Antibody Fv variants against isochorismate lyase

The starting design was an antibody Fv that sat with loops from both chains against an acidic face of isochorismate lyase from Pseudomonadota, whose sequence here may cover just one domain. All structures and binding outcomes were predicted from modeled interfaces, and none was measured.

Target: MTATGEVLDLERMRADVARVLDCAPAEIGDDDNLIDLDLDSMRMLGLVLAWGNTGLPLEFSQLAEHTTLRQWWGVVQTLQAAQRA

Starting design: VH: EVQLLESGGGLVQPGGSLRLSCAASGFTLSSFGMSWVRQAPGKGLEWVSSIYSNGDETYYADSVKGRFTISRDNSKNTLYLQMNSLRAEDTAVYYCARYSRRRDGTGKVMGVWGQGTTVTVSS VL: QAVLTQPASLSASPGASASLTCTLRSGISVGDKYITWYQQKPGSPPQYLLRYYSDSRKQQGSGVPSRFSGSKDASANAGILLISGLQSEDEADYYCMIRDDVGYVFGGGTKLTVL

H: and L: mark the binder's heavy and light chains, numbered sequentially, and unprefixed residues belong to the target. H:Tyr52 and H:Tyr59 lay against Asp22, while CDR-H3 reached Glu27, Asp32 and Asp38. On the light chain, L:Tyr34 and L:Tyr53 covered Ile35, and L:Lys33, L:Arg51, L:Arg57 and L:Arg99 formed salt bridges with Asp40, Asp38, Asp36 and Asp22, respectively. Each design was made from, and compared with, the best one so far, called the parent.

Design 1 changed H:Gly107 to Val in CDR-H3, where the glycine had only grazed Asp36 and Asp38. Taken on its own, the mutation was predicted to favor binding, and this design became the parent. The valine rested against Leu37, so added hydrophobic contact probably helped. Elsewhere, Asp38 gained a hydrogen bond from L:Tyr104 and lost its salt bridge with L:Arg51.

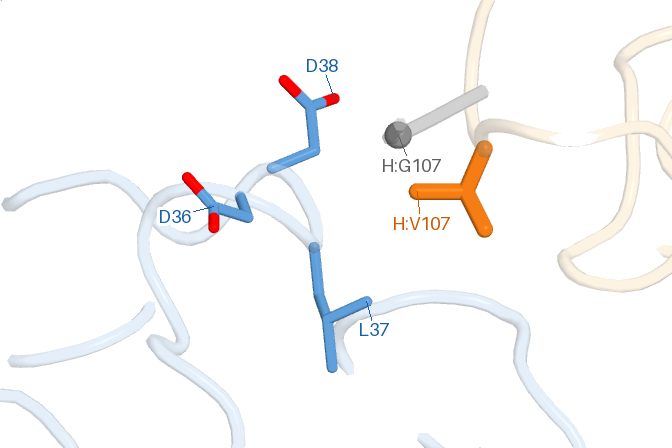
H:Gly107 to Val beside Asp36, Leu37 and Asp38, with the old residue gray, the new one orange and the target blue. The close-ups each come from a single predicted structure, whose polar contacts are dashed; the discussion ignores those that don't recur across predictions.

Design 2 combined H:Tyr52 to Val with L:Arg99 to Lys. In the parent, the CDR-H2 tyrosine touched Val20 and Asp22 and hydrogen-bonded to the Val20 backbone, while the CDR-L3 arginine paired with Asp38. Much weaker binding was computed, and the parent was kept. No reliable pose emerged. Losing either the aromatic ring or arginine's broad hydrogen-bonding group could have been responsible.

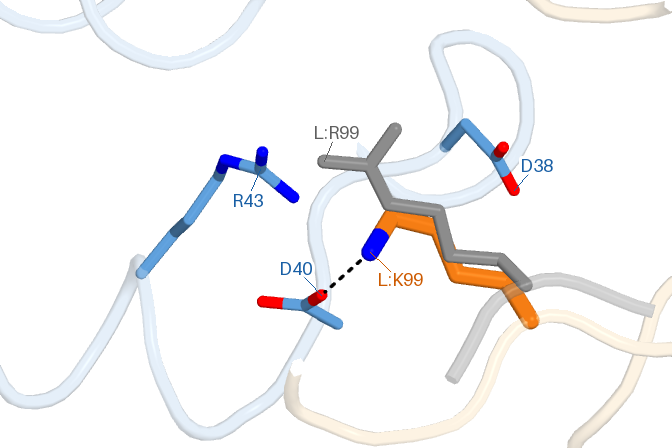
L:Arg99 to Lys near Asp38, Asp40 and Arg43.

Design 3 changed H:Arg101 to Lys in CDR-H3 and L:Tyr104 to Val in CDR-L3. The arginine had formed a salt bridge with Glu27, and the tyrosine a hydrogen bond with Asp38. After these mutations, the binder was expected to show a large loss in affinity relative to the parent. It could not be placed with confidence. Keeping the positive charge was not enough for this pair, though the missing tyrosine might equally explain the result.

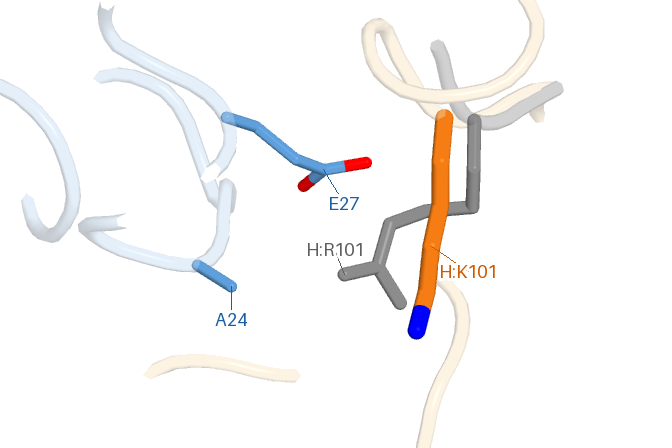
H:Arg101 to Lys, overlaid on the parent's pose, with Ala24 and Glu27.

Design 4 paired H:Arg101 to Pro with L:Arg57 to Asn in CDR-L2, replacing salt-bridge partners of Glu27 and Asp36. The predicted outcome was a large loss of affinity. The binding geometry was uncertain, but removing positive charges opposite an acidic surface was a plausible cause, and proline may also have distorted CDR-H3.

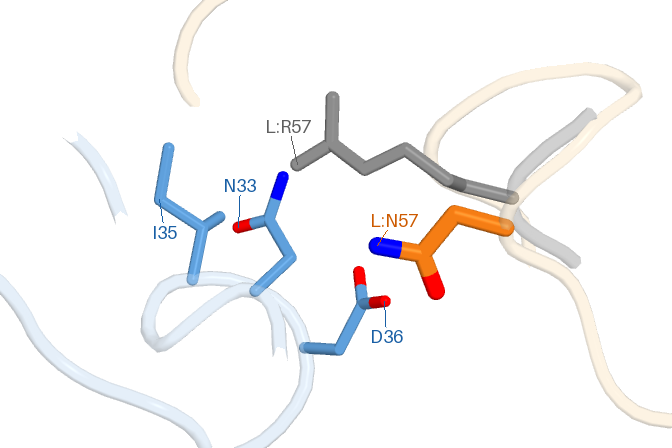
L:Arg57 to Asn, overlaid on the parent's pose, with Asn33, Ile35 and Asp36.

Design 5 changed L:Arg57 to Lys and L:Asp101 to Met. The arginine had paired with Asp36, while the CDR-L3 aspartate sat near the like-charged Asp40 and bonded to Arg43 through its own backbone. Taken together, the mutations were predicted to disfavor binding strongly. The model gave no dependable arrangement. Any relief of repulsion was apparently outweighed, though neither mutation could be blamed alone.

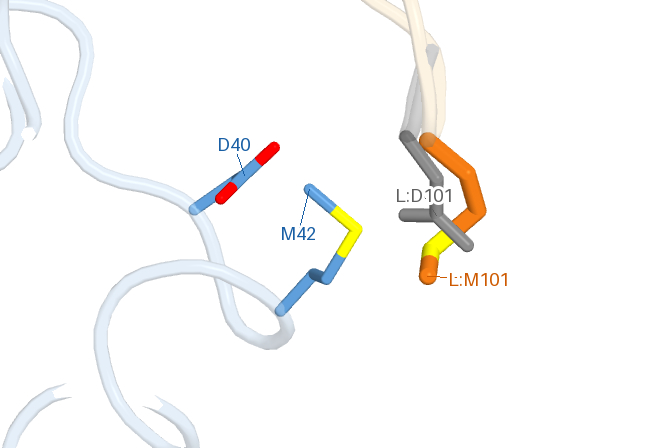
L:Asp101 to Met, overlaid on the parent's pose, with Asp40 and Met42.

Design 6 changed H:Thr106 to Gly at a CDR-H3 position with no consistent target contact. Binding was computed to be much weaker. No trustworthy pose was found, and the contacts did not explain the loss. Glycine may have made the loop too flexible to hold its neighbors in place.

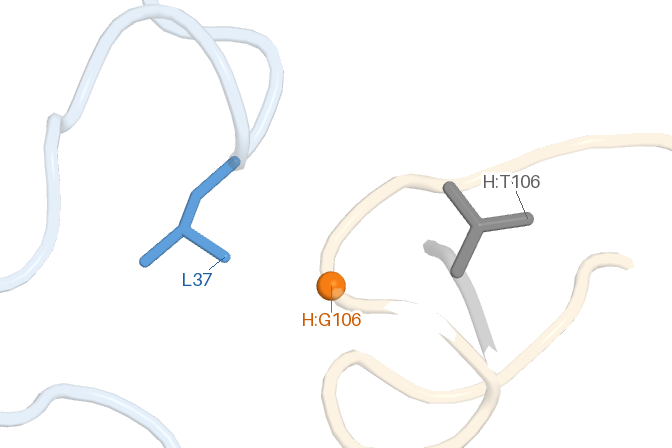
H:Thr106 to Gly, overlaid on the parent's pose, with Leu37.

Design 7 changed H:Arg102 to Glu in CDR-H3. The arginine had lain against Glu27, hydrogen-bonded with it and formed a salt bridge with Asp32. After this mutation, affinity was expected to fall far below the parent's. The complex could not be modeled confidently. In this parent's loop arrangement, the reversed charge probably faced repulsion from those acidic residues.

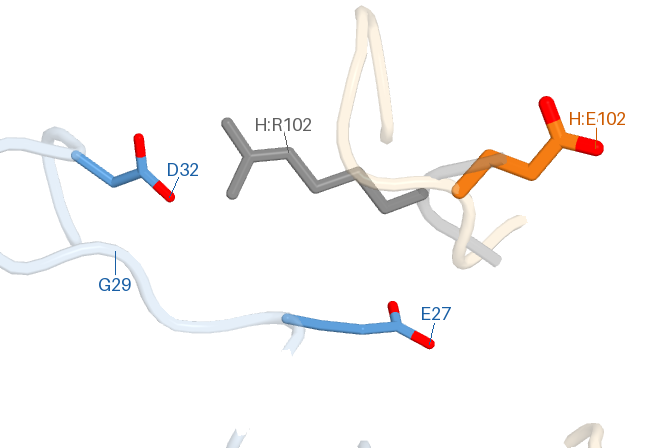
H:Arg102 to Glu near Glu27, Gly29 and Asp32.

Design 8 changed L:Arg99 to Gly, removing a side chain that paired with Asp38 but also lay near the positive Arg43. The prediction was a large loss of affinity, with no clear binding mode. The arginine's salt bridge and packing seemed to outweigh any repulsion from Arg43, and glycine may also have loosened CDR-L3.

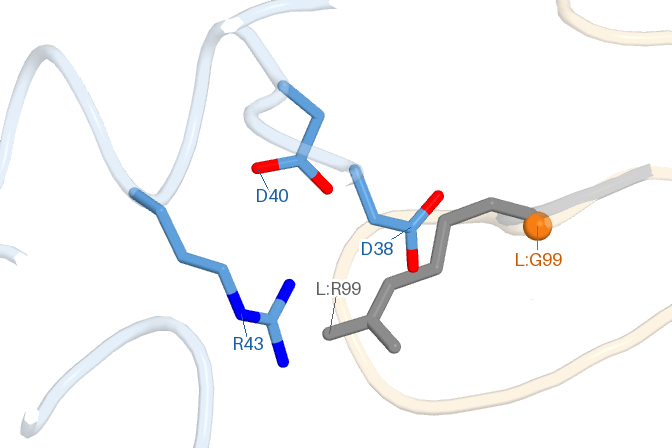
L:Arg99 to Gly, overlaid on the parent's pose, with Asp38, Asp40 and Arg43.

Design 9 changed L:Tyr34 to Leu in CDR-L1. The tyrosine had covered Ile35 and Asp36 and hydrogen-bonded to the latter. By itself, this mutation was predicted to disfavor binding strongly, and the pose was left in doubt. Leucine kept the hydrophobic character but lacked the flat ring and hydroxyl that probably suited this partly nonpolar, partly charged patch.

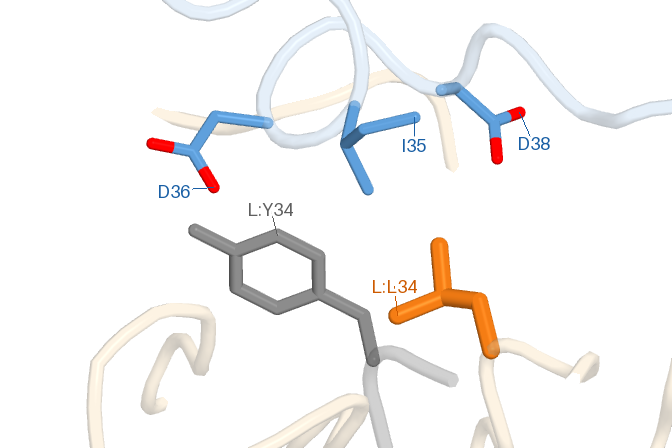
L:Tyr34 to Leu near Ile35, Asp36 and Asp38.

Design 10 combined H:Arg101 to Asn with L:Arg57 to Val, again replacing the partners of Glu27 and Asp36. The calculation gave much weaker binding and no reliable placement. Neutral side chains could not form either salt bridge, which was a likely cause, although neither position was ever mutated alone.

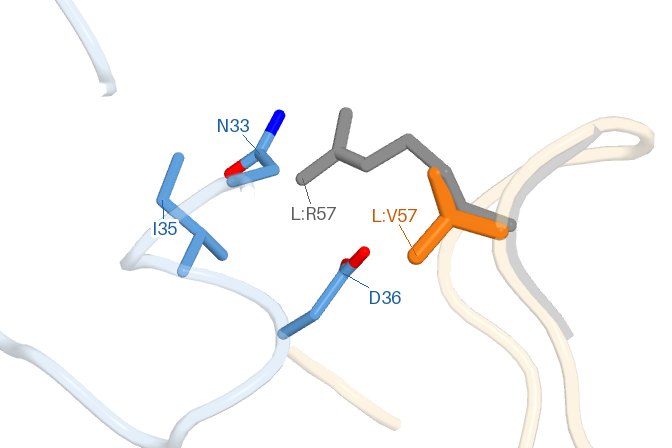
L:Arg57 to Val, overlaid on the parent's pose, with Asn33, Ile35 and Asp36.

Design 11 changed H:Gly33 to Ser in CDR-H1 and H:Tyr59 to Lys in CDR-H2. In the parent, the glycine only brushed Asp22 and the tyrosine only brushed Arg43. After both mutations, the binder was expected to gain affinity, and it became the parent, still carrying H:Val107. The pose shifted, and H:Lys59 formed a salt bridge with Asp22, while H:Ser33 made no lasting contact. H:Asn54 met Cys23 and H:Glu57 came near the like-charged Asp22, as H:Tyr52 and H:Ser53 lost hydrogen bonds to Val20 and Asp22. The new charge pair was a plausible reason for the gain, but its effect could not be separated from the serine's.

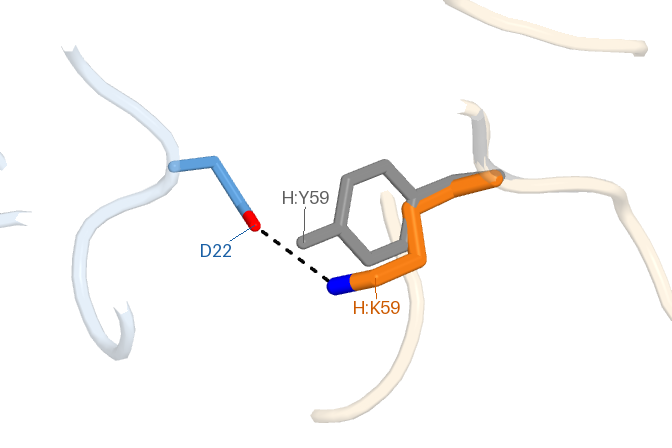
H:Tyr59 to Lys beside Asp22, with the earlier binder overlaid on the new pose.

Design 12 changed H:Asn54 to Tyr in CDR-H2 and L:Arg99 to Val. The asparagine had touched Cys23 and Ala24, and the arginine now bridged Asp22 and Asp38 and bonded to the Leu21 backbone. The predicted outcome was a loss of affinity. H:Tyr54 lay against Ala24 and Pro25, L:Val99 kept only its packing against Asp38, and H:Lys108 lost a hydrogen bond to the Asp22 backbone. The missing salt bridges probably mattered, in line with design 8, though the tyrosine may have contributed.

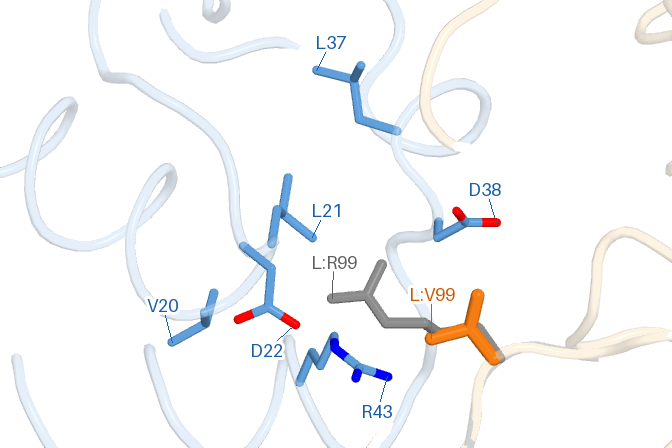
L:Arg99 to Val near Leu21, Asp22, Asp38 and Arg43.

Design 13 combined H:Arg102 to Glu with H:Val107 to Gly. The arginine had paired with Asp32 and bonded to Glu27 through its backbone, and the valine had rested on Asp36 and Leu37. Taken together, the mutations were predicted to favor binding, and both were carried forward. H:Glu102 settled against Cys23 and Leu37 and kept the backbone bond to Glu27 despite their like charges. H:Gly107 made a backbone-to-backbone hydrogen bond with Asp36, H:Arg103 gained packing against Glu27, and the H:Lys108 backbone bonded to Asp38, while H:Lys108 and L:Arg99 gave up some packing. Designs 1 and 7 had favored the opposite residue at each position. Glycine may have let the loop accommodate the glutamate, or the pose inherited from design 11 may have changed what fitted.

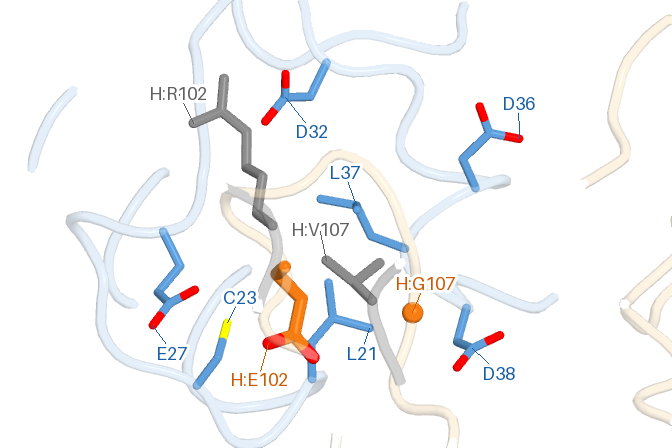
H:Arg102 to Glu and H:Val107 to Gly near Cys23, Glu27, Asp32, Asp36 and Leu37.

Design 14 changed L:Asp32 to Ile in CDR-L1. The aspartate had sat against the like-charged Asp40 and hydrogen-bonded to both the side chain and backbone of Ser41. Weaker binding was computed. Isoleucine hardly reached either residue, suggesting that the bonds to Ser41 were worth more than relief from the repulsion.

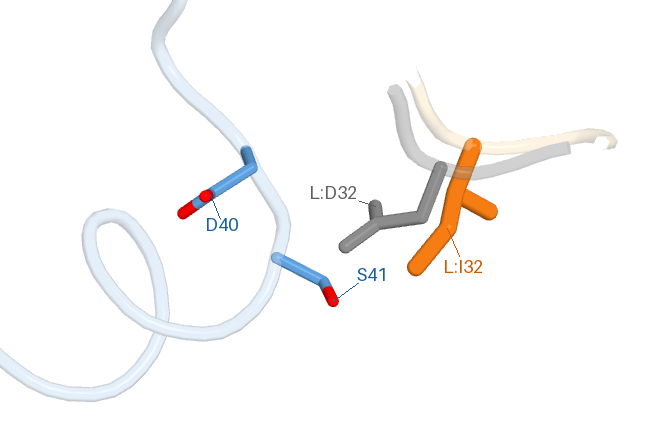
L:Asp32 to Ile beside Asp40 and Ser41.

Design 15 changed H:Asn54 to Thr, where the asparagine had lain against Asp22 and Cys23. After this mutation, the binder was expected to lose affinity relative to the parent. Threonine touched Cys23 and Ala24 instead, and its shorter, branched side chain may have fitted less well beside Asp22.

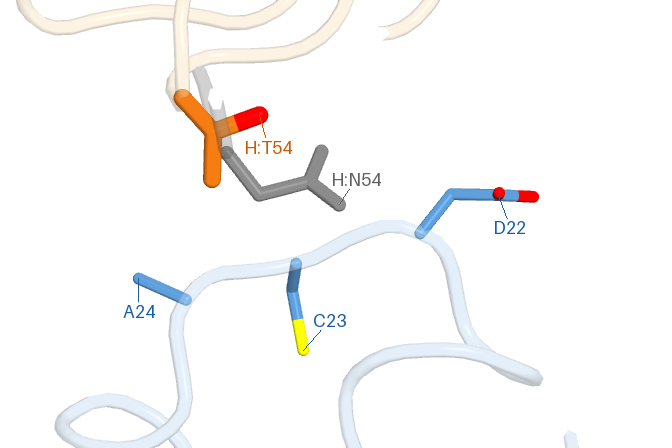
H:Asn54 to Thr beside Asp22, Cys23 and Ala24.

Design 16 changed H:Tyr52 to Thr and H:Arg103 to Leu. The tyrosine had rested on Asp22, and the CDR-H3 arginine had held Glu27 through packing, a salt bridge and a backbone hydrogen bond. The prediction was a large loss of affinity. H:Thr52 touched Cys23, and H:Leu103 made no stable contact. Although H:Lys59 gained packing against Asp22, H:Asn54 came away from Asp22 and Cys23, and H:Glu102 from Cys23. Both the lost hold on Glu27 and the missing ring could have contributed.

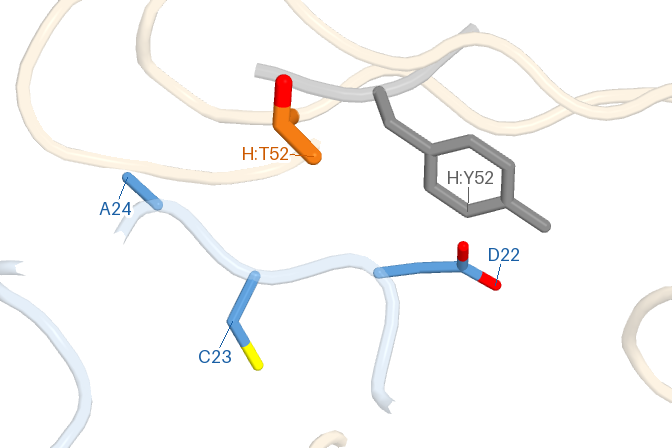
H:Tyr52 to Thr beside Asp22, Cys23 and Ala24.

Design 13 was the best overall, with predicted binding far better than that of the start. Its net mutations were H:Gly33 to Ser, H:Tyr59 to Lys and H:Arg102 to Glu, since H:Gly107 had been restored.

Final design: VH: EVQLLESGGGLVQPGGSLRLSCAASGFTLSSFSMSWVRQAPGKGLEWVSSIYSNGDETKYADSVKGRFTISRDNSKNTLYLQMNSLRAEDTAVYYCARYSRERDGTGKVMGVWGQGTTVTVSS VL: QAVLTQPASLSASPGASASLTCTLRSGISVGDKYITWYQQKPGSPPQYLLRYYSDSRKQQGSGVPSRFSGSKDASANAGILLISGLQSEDEADYYCMIRDDVGYVFGGGTKLTVL

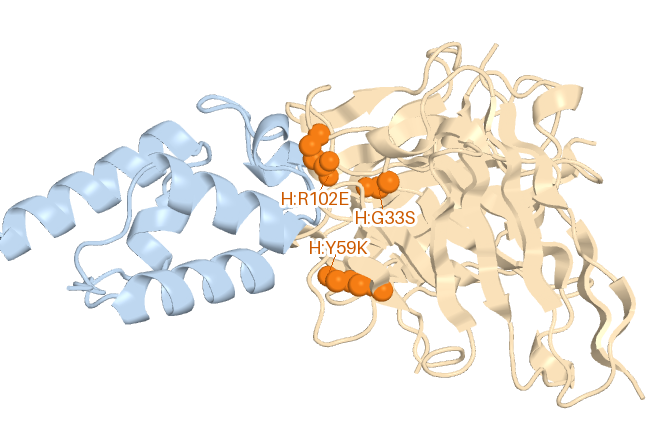
The final complex, with the target pale blue, the binder pale orange and side chains that differ from the start as orange spheres.

The predictions favored a binder that met this acidic surface with well-placed positive side chains: H:Lys59 at Asp22, H:Arg103 at Glu27, L:Arg57 at Asp36 and L:Arg99 between Asp22 and Asp38. Of these, only L:Arg99 was mutated alone. Single mutations also supported an aromatic hydrogen-bond donor at L:Tyr34, a small acceptor at L:Asp32 facing Ser41, and the amide of H:Asn54 beside Asp22 and Cys23. Designs that replaced H:Tyr52, H:Arg101, L:Arg57 or L:Arg99 all fared worse, including paired mutations with lysine in place of arginine, as did the one with glycine in place of H:Thr106. Charge alone was an incomplete guide, since H:Glu102 was favored only alongside H:Gly107 in a binder already carrying H:Ser33 and H:Lys59. The predictions also argued against removing a residue merely because it sat near a like charge when it was making hydrogen bonds or salt bridges of its own.